The target is the PqqA binding protein from Kluyvera intermedia.

Target sequence: MKDNVIPAFRRGYRMQWEAAQDSHVVLYPEGMAKLNETAVAILELVDGKQDVAAIVATLDARFPDAGGVGDDVKEFLQSAIEQKWIQCREPE

Starting antibody Fv, with heavy (HC) and light (LC) chains each numbered sequentially: VH: QVQLVQSGAEVKKPGASVKVSCKAFGYTFSRYSIHWVRQAPGQGLEWVGWISHALRKTRYAQKFQGRVTMTRDTSISTAYMELSRLRSDDTAVYYCARSRSLFTTALDSWGQGTMVTVSS VL: DIQMTQSPSSVSASVGDRVTIACQASQYVPIYLNWYQQRPGKAPQLLIYAAYNRASGVPSRFSGSGSGTDFTLTINSLQPEDFATYYCQQTYAYTTTFGGGTKLEIK

The predicted pose of the binder on its target:
Amino acid sequence: MKDNVIPAFRRGYRMQWEAAQDSHVVLYPEGMAKLNETAVAILELVDGKQDVAAIVATLDARFPDAGGVGDDVKEFLQSAIEQKWIQCREPE
Amino acid sequence: QVQLVQSGAEVKKPGASVKVSCKAFGYTFSRYSIHWVRQAPGQGLEWVGWISHALRKTRYAQKFQGRVTMTRDTSISTAYMELSRLRSDDTAVYYCARSRSLFTTALDSWGQGTMVTVSS
Amino acid sequence: DIQMTQSPSSVSASVGDRVTIACQASQYVPIYLNWYQQRPGKAPQLLIYAAYNRASGVPSRFSGSGSGTDFTLTINSLQPEDFATYYCQQTYAYTTTFGGGTKLEIK
Repeated sequence: MKDNVIPAFRRGYRMQWEAAQDSHVVLYPEGMAKLNETAVAILELVDGKQDVAAIVATLDARFPDAGGVGDDVKEFLQSAIEQKWIQCREPE
Repeated sequence: QVQLVQSGAEVKKPGASVKVSCKAFGYTFSRYSIHWVRQAPGQGLEWVGWISHALRKTRYAQKFQGRVTMTRDTSISTAYMELSRLRSDDTAVYYCARSRSLFTTALDSWGQGTMVTVSS
Repeated sequence: DIQMTQSPSSVSASVGDRVTIACQASQYVPIYLNWYQQRPGKAPQLLIYAAYNRASGVPSRFSGSGSGTDFTLTINSLQPEDFATYYCQQTYAYTTTFGGGTKLEIK
């Protein structure tokens, strides 16, 4: 996964807080998926506007004791692409 | 080479406590989480809990809440699990294991296990 | 907690056979499902993570499939070293849980 790709939720998918589930969820056309706390930390930065480098920089600042989270963030984003939650576009 | 080395076997009486150590080699200890998993004789695997220095989180399975404490000392790359008020059904091999990723769990390196026997 | 049910609890097979082991979650766990191999007297070893991905050094005869609640580990062309106990693990929920295990024995 290149640092300059821009992740976004696929059409018809979004993340929101769901009071009945006491959790954040990804909503999709046929249902929803509960999210754990670490998934929320990454997916809340997926806005269709910022690239992977910007997401990583934000999370590096949030988790300074991790010593760089780039590879871990990319691994998670790749899993979210595989589940059809998100897609990436190239700039320009 | 990633390696986790655990402290030796322990024999305890009911009501006592045990503290198992897990020393890490071959990677940046403070970056990755340590999970604790136990296996009673002839039984399956049971998750006890998890500690992450990098994420500043510690979580325990509900069954152990109030009896288990997980700590670490990053200066010597060592994690600890302490289980109190031991019962005979706490007799098990206790494993430490490292997760391969900060944000997803996959236990890609395991210690050799520590047998804890609780008997009267 | 999410209950993980493995089937069968044991299976006998011969070297060269194809074996399929099932794991069912009591709740939706997307692709966050791992498989472990435990040889007698040894610690478990990671085989498959995120339902499909072989861990480093795992032979291609091991494959994972499934999503949601129903998952399968397939071992093609069994080798002598594959006779072990296999565990699934969901890592989707806050508390991770293991299946009860499937013991694979030589016939």

All structures and binding effects here are model predictions, so experiments might show something different.

The first variant combines HC Arg31 to Leu with HC Phe103 to Trp. The arginine forms a salt bridge with target Asp72 and hydrogen bonds to the backbone of Ala66 and Gly68, while the phenylalanine nestles among target residues including Thr38, Ile42, Val69 and Val73. The prediction: a worse binder. No reliable pose emerges, so lost polar bonds and crowding by the larger ring are only possible explanations.

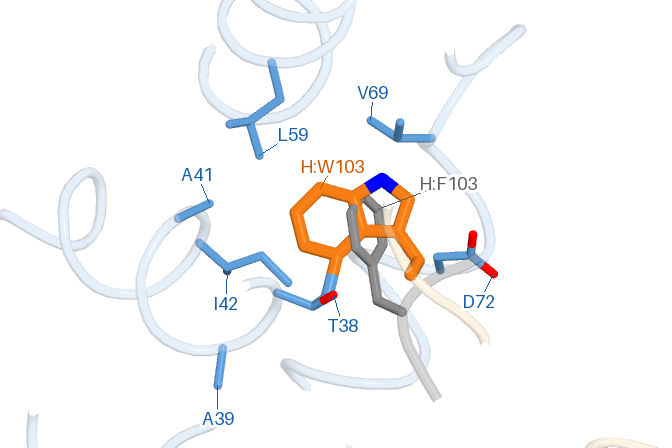
HC Phe103 to Trp near target Thr38, Ile42 and Val69, with the old side chain gray, the new one orange and target residues blue. Only one of the repeated predictions is pictured each time, with dashes for its possible hydrogen bonds; the text goes by what most predictions agree on, which may be fewer bonds.

Next come HC Ser101 to Gly and LC Tyr92 to Leu. The serine hydrogen bonds to target Asp72 and Glu75, and the tyrosine to target Lys34 and Asn36. Together, the substitutions improve predicted affinity, and both are kept. The glycine only grazes Asp72, while the leucine rests against Lys34 and adds a backbone-to-backbone hydrogen bond with Asn36. That pairing may outweigh the lost side-chain bonds, though neither substitution is tested alone.

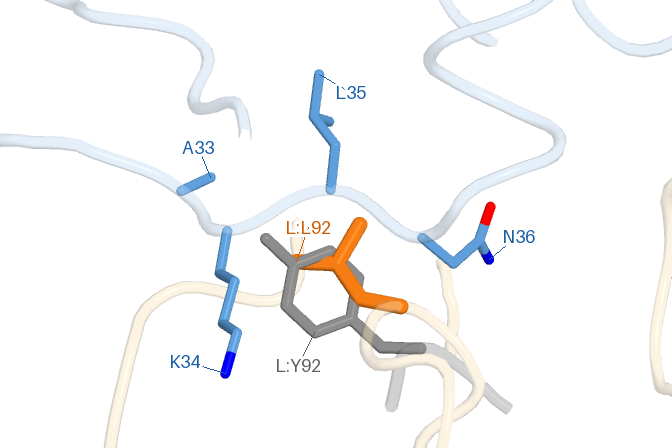
LC Tyr92 to Leu beside target Lys34, Leu35 and Asn36.

HC Ser30 to Thr and LC Tyr32 to Phe alter a serine that brushes target Asp65 and a ring lying against target Trp85. This variant is predicted to bind about as strongly as the best design so far and is set aside. The threonine remains peripheral, and the phenylalanine touches target Phe76 as well as Trp85, suggesting that the tyrosine hydroxyl is dispensable.

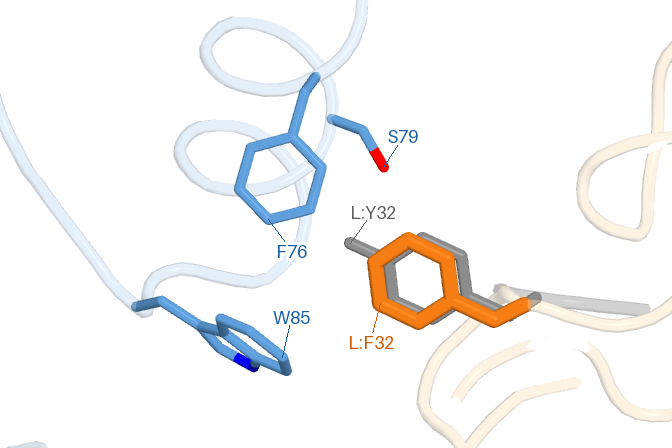
LC Tyr32 to Phe with target Phe76, Ser79 and Trp85.

HC Lys57 to Ile removes a salt bridge with target Glu37, while HC Ser99 to Val changes a residue with no stable target contact. The computed result: essentially no change in binding, and neither is kept. The isoleucine leans on Glu37, perhaps trading charge attraction for packing, and the valine stays unengaged.

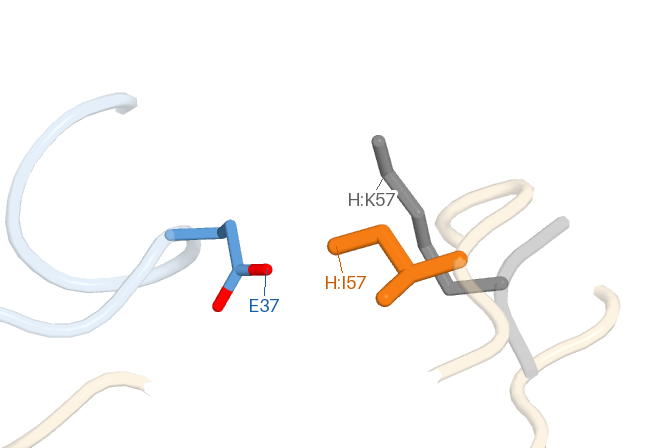
HC Lys57 to Ile beside target Glu37.

HC Ala54 to Leu comes with LC Pro30 to Gly. The alanine sits against target Ala66, and the proline against target Gln83 and Trp85. Introduced into the binder, the pair severely compromises predicted affinity. The complex cannot be modelled with confidence, but leucine may be too bulky, or glycine may loosen a loop that proline holds in shape.

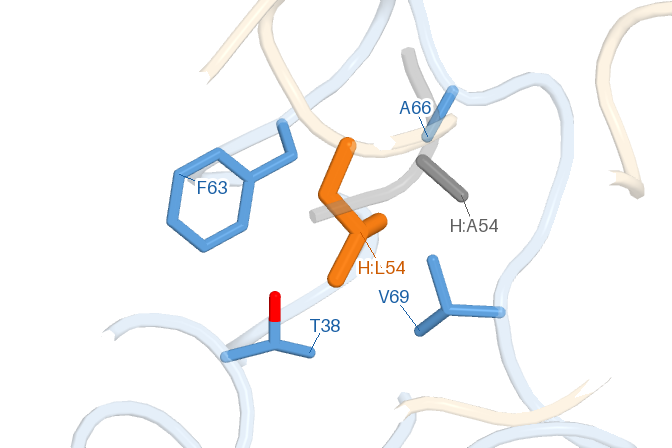
HC Ala54 to Leu near target Phe63, Ala66 and Val69, with the old binder laid onto the new pose.

HC Ala54 to Tyr changes the same neighbour of target Ala66, this time alongside LC Tyr28 to Ala, which removes a ring touching target Tyr28 and Ala33. The variant is expected to bind far less strongly than the best design so far. Again there is no trustworthy pose. Crowding at HC position 54 would fit both results, although the LC substitutions could also be responsible.

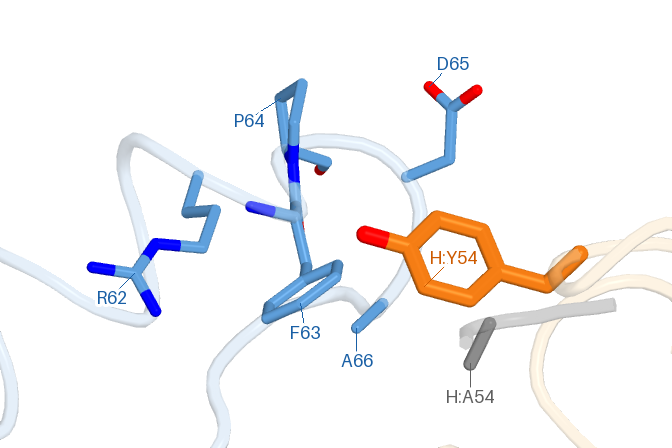
HC Ala54 to Tyr near target Phe63, Asp65 and Ala66.

HC Arg31 to His and LC Tyr32 to His replace the salt bridge partner of target Asp72 and the ring against target Trp85. The prediction: little change in binding, so neither stays. HC His31 lies against target Ala66 and Gly67, while LC His32 only skims target Phe76. New contacts from HC Leu102 and Phe103 to target Phe63 may help offset the losses.

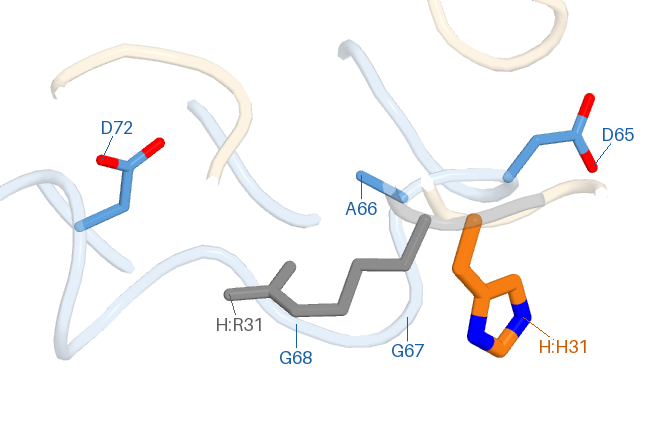
HC Arg31 to His with target Ala66, Gly67, Gly68 and Asp72.

LC Asn53 to Lys is paired with LC Tyr94 to Ser. The asparagine has no lasting target contact, and the tyrosine rests on target Asn36 and Glu37. These substitutions give an improved modelled affinity, and both carry forward. The serine hydrogen bonds to Glu37, and LC Tyr32 regains a hydrogen bond to target Ser79. A small polar group may suit this spot better than a ring, though the lysine could contribute without a steady contact.

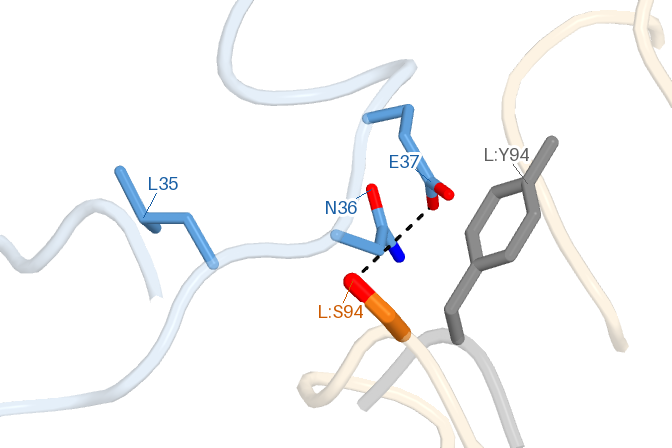
LC Tyr94 to Ser beside target Leu35, Asn36 and Glu37.

HC Arg31 to Ile replaces the side chain bonded to target Asp72 and the nearby backbone, while LC Ile31 to Leu reshapes a contact with target Gln83. The variant is predicted to bind far more weakly than the best design so far. With no dependable pose, the cause is uncertain. Both aliphatic replacements of HC Arg31 appear in weaker variants while histidine is tolerated, which suggests a preference for polarity there.

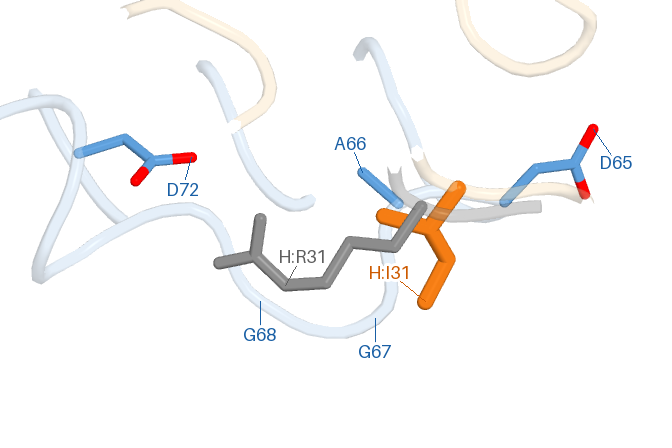
HC Arg31 to Ile near target Ala66, Gly68 and Asp72.

HC Leu102 to Ile is combined with LC Tyr32 to Phe. The leucine touches target Ala66, Val69 and Asp72, and the tyrosine engages target Ser79 and Trp85. The modelled outcome: about the same binding, and the pair is dropped. The isoleucine loses Ala66 but keeps the other contacts, including a hydrogen bond from its backbone to Asp72. The phenylalanine exchanges the Ser79 bond for contact with target Phe76, plausibly an even trade.

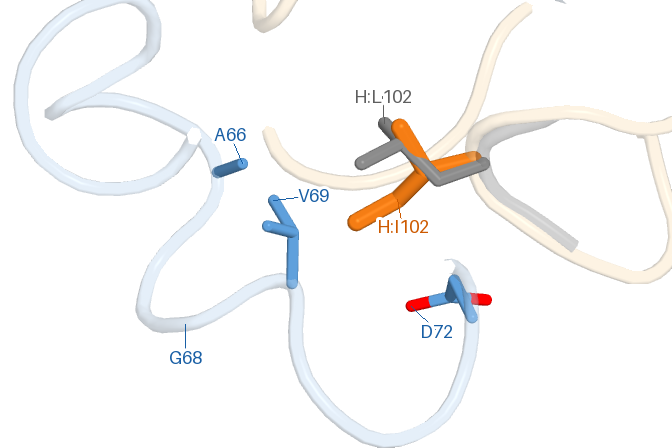
HC Leu102 to Ile with target Ala66, Val69 and Asp72.

HC Lys57 to Ile and LC Tyr32 to Phe now appear together. At this stage the lysine touches target Glu37 without a salt bridge, and the tyrosine still meets target Ser79 and Trp85. The combination slightly improves predicted affinity and is kept. The isoleucine maintains the Glu37 contact, the phenylalanine settles against target Phe76, Ser79 and Trp85, and LC Ile31 also reaches Ser79. Closer packing may explain the small gain, but both substitutions were in neutral variants earlier, so context seems to matter.

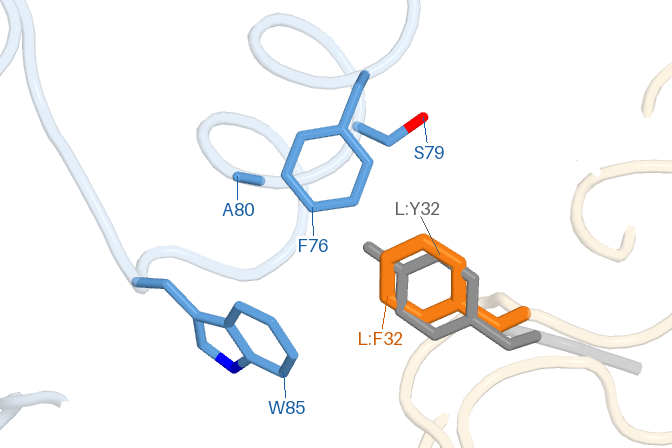
LC Tyr32 to Phe among target Phe76, Ser79, Ala80 and Trp85.

HC Ser99 to Gly and HC Thr105 to Met change residues with no persistent hold on the target. The variant is computed to bind about as strongly as the best design so far, which stays in place. The glycine remains out of contact and the methionine merely brushes target Asn36, probably too little to matter.

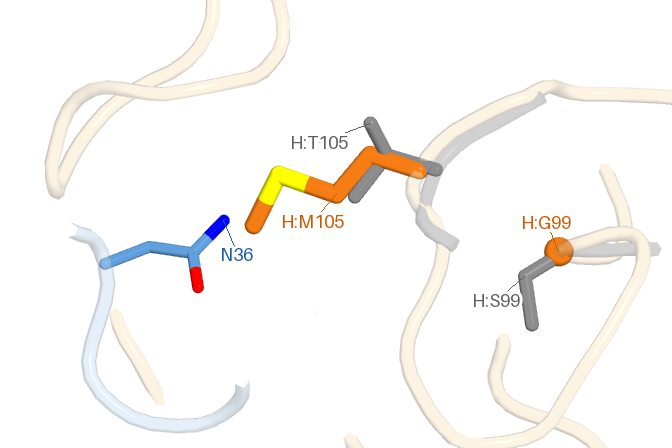
HC Thr105 to Met and HC Ser99 to Gly, with target Asn36.

HC Arg100 to Asn removes a salt bridge with target Glu75, and LC Tyr28 to Lys replaces the ring against target Tyr28 and Ala33. The prediction: a weaker binder. The asparagine finds no stable partner, while the lysine still touches target Tyr28 and forms a salt bridge with target Glu30. That apparently cannot repay the losses, which include the contact of LC Phe32 with target Trp85 and the hydrogen bond from LC Tyr52 to target Glu82.

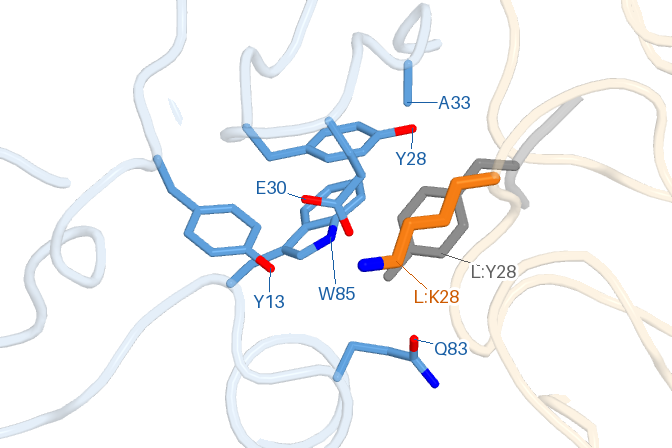
LC Tyr28 to Lys near target Tyr28, Glu30 and Ala33.

HC Leu102 to Ile returns with LC Ala93 to Met. The leucine lies against target Ala66, Val69 and Asp72, while the alanine grazes target Lys34 and Asn36. With both introduced, predicted affinity is roughly conserved, and neither is adopted. The isoleucine again gives up Ala66 and the methionine lies along Lys34, small changes that may balance out.

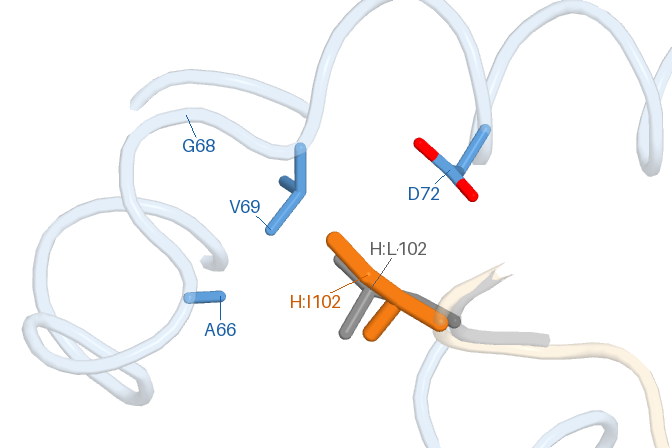
HC Leu102 to Ile beside target Ala66, Gly68, Val69 and Asp72.

HC Ser33 to Gly alters a residue without a regular target partner, and LC Ala93 to Ser revisits the light contact with target Lys34 and Asn36. The variant is expected to bind about as well as the best design so far and is not retained. The glycine adds no contact and the new serine only skims Asn36, consistent with both positions being peripheral.

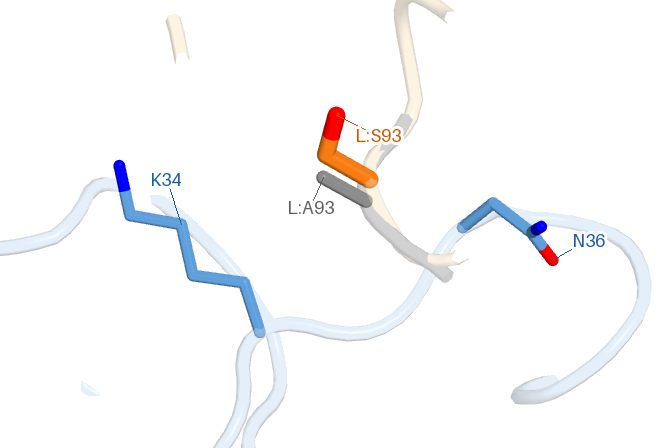
LC Ala93 to Ser with target Lys34 and Asn36.

The best design overall carries HC Lys57 to Ile and Ser101 to Gly, plus LC Tyr32 to Phe, Asn53 to Lys, Tyr92 to Leu and Tyr94 to Ser. It is predicted to bind far better than the starting design, with moderate confidence in the modelled interface.

Final sequence: VH: QVQLVQSGAEVKKPGASVKVSCKAFGYTFSRYSIHWVRQAPGQGLEWVGWISHALRITRYAQKFQGRVTMTRDTSISTAYMELSRLRSDDTAVYYCARSRGLFTTALDSWGQGTMVTVSS VL: DIQMTQSPSSVSASVGDRVTIACQASQYVPIFLNWYQQRPGKAPQLLIYAAYKRASGVPSRFSGSGSGTDFTLTINSLQPEDFATYYCQQTLASTTTFGGGTKLEIK

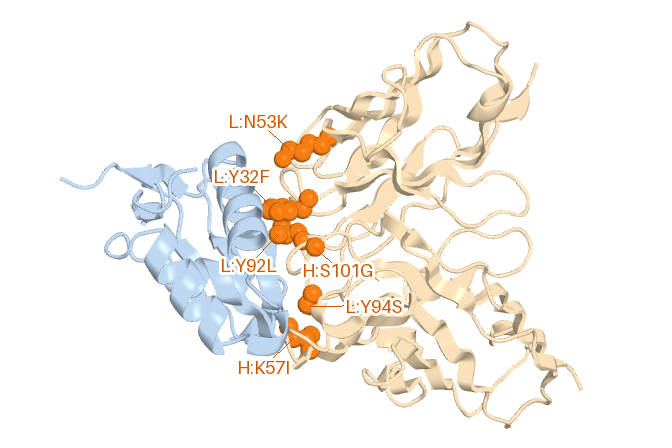
The final complex, with the target pale blue, the binder pale orange and side chains that differ from the start as orange spheres.

For this target, the predictions favor hydrophobic contacts bordered by polar ones. HC Phe103 and an aliphatic residue at HC 102 cover the helical surface around target Ile42, Val69 and Val73, while LC Pro30, Ile31 and Phe32 cover the patch around target Ser79, Gln83 and Trp85. HC Arg31, Arg59 and Arg100 supply positive charge for target Asp72, Glu37 and Glu75, respectively. The favored designs also place leucine at LC 92, with its backbone paired to target Asn36, and a small hydrogen bond donor at LC 94.

Because substitutions come in pairs, the cautions are inferences. The predictions favor keeping HC 54 small and avoiding aliphatic residues at HC 31, glycine at LC 30, and the loss of either the ring at LC 28 or the charge at HC 100.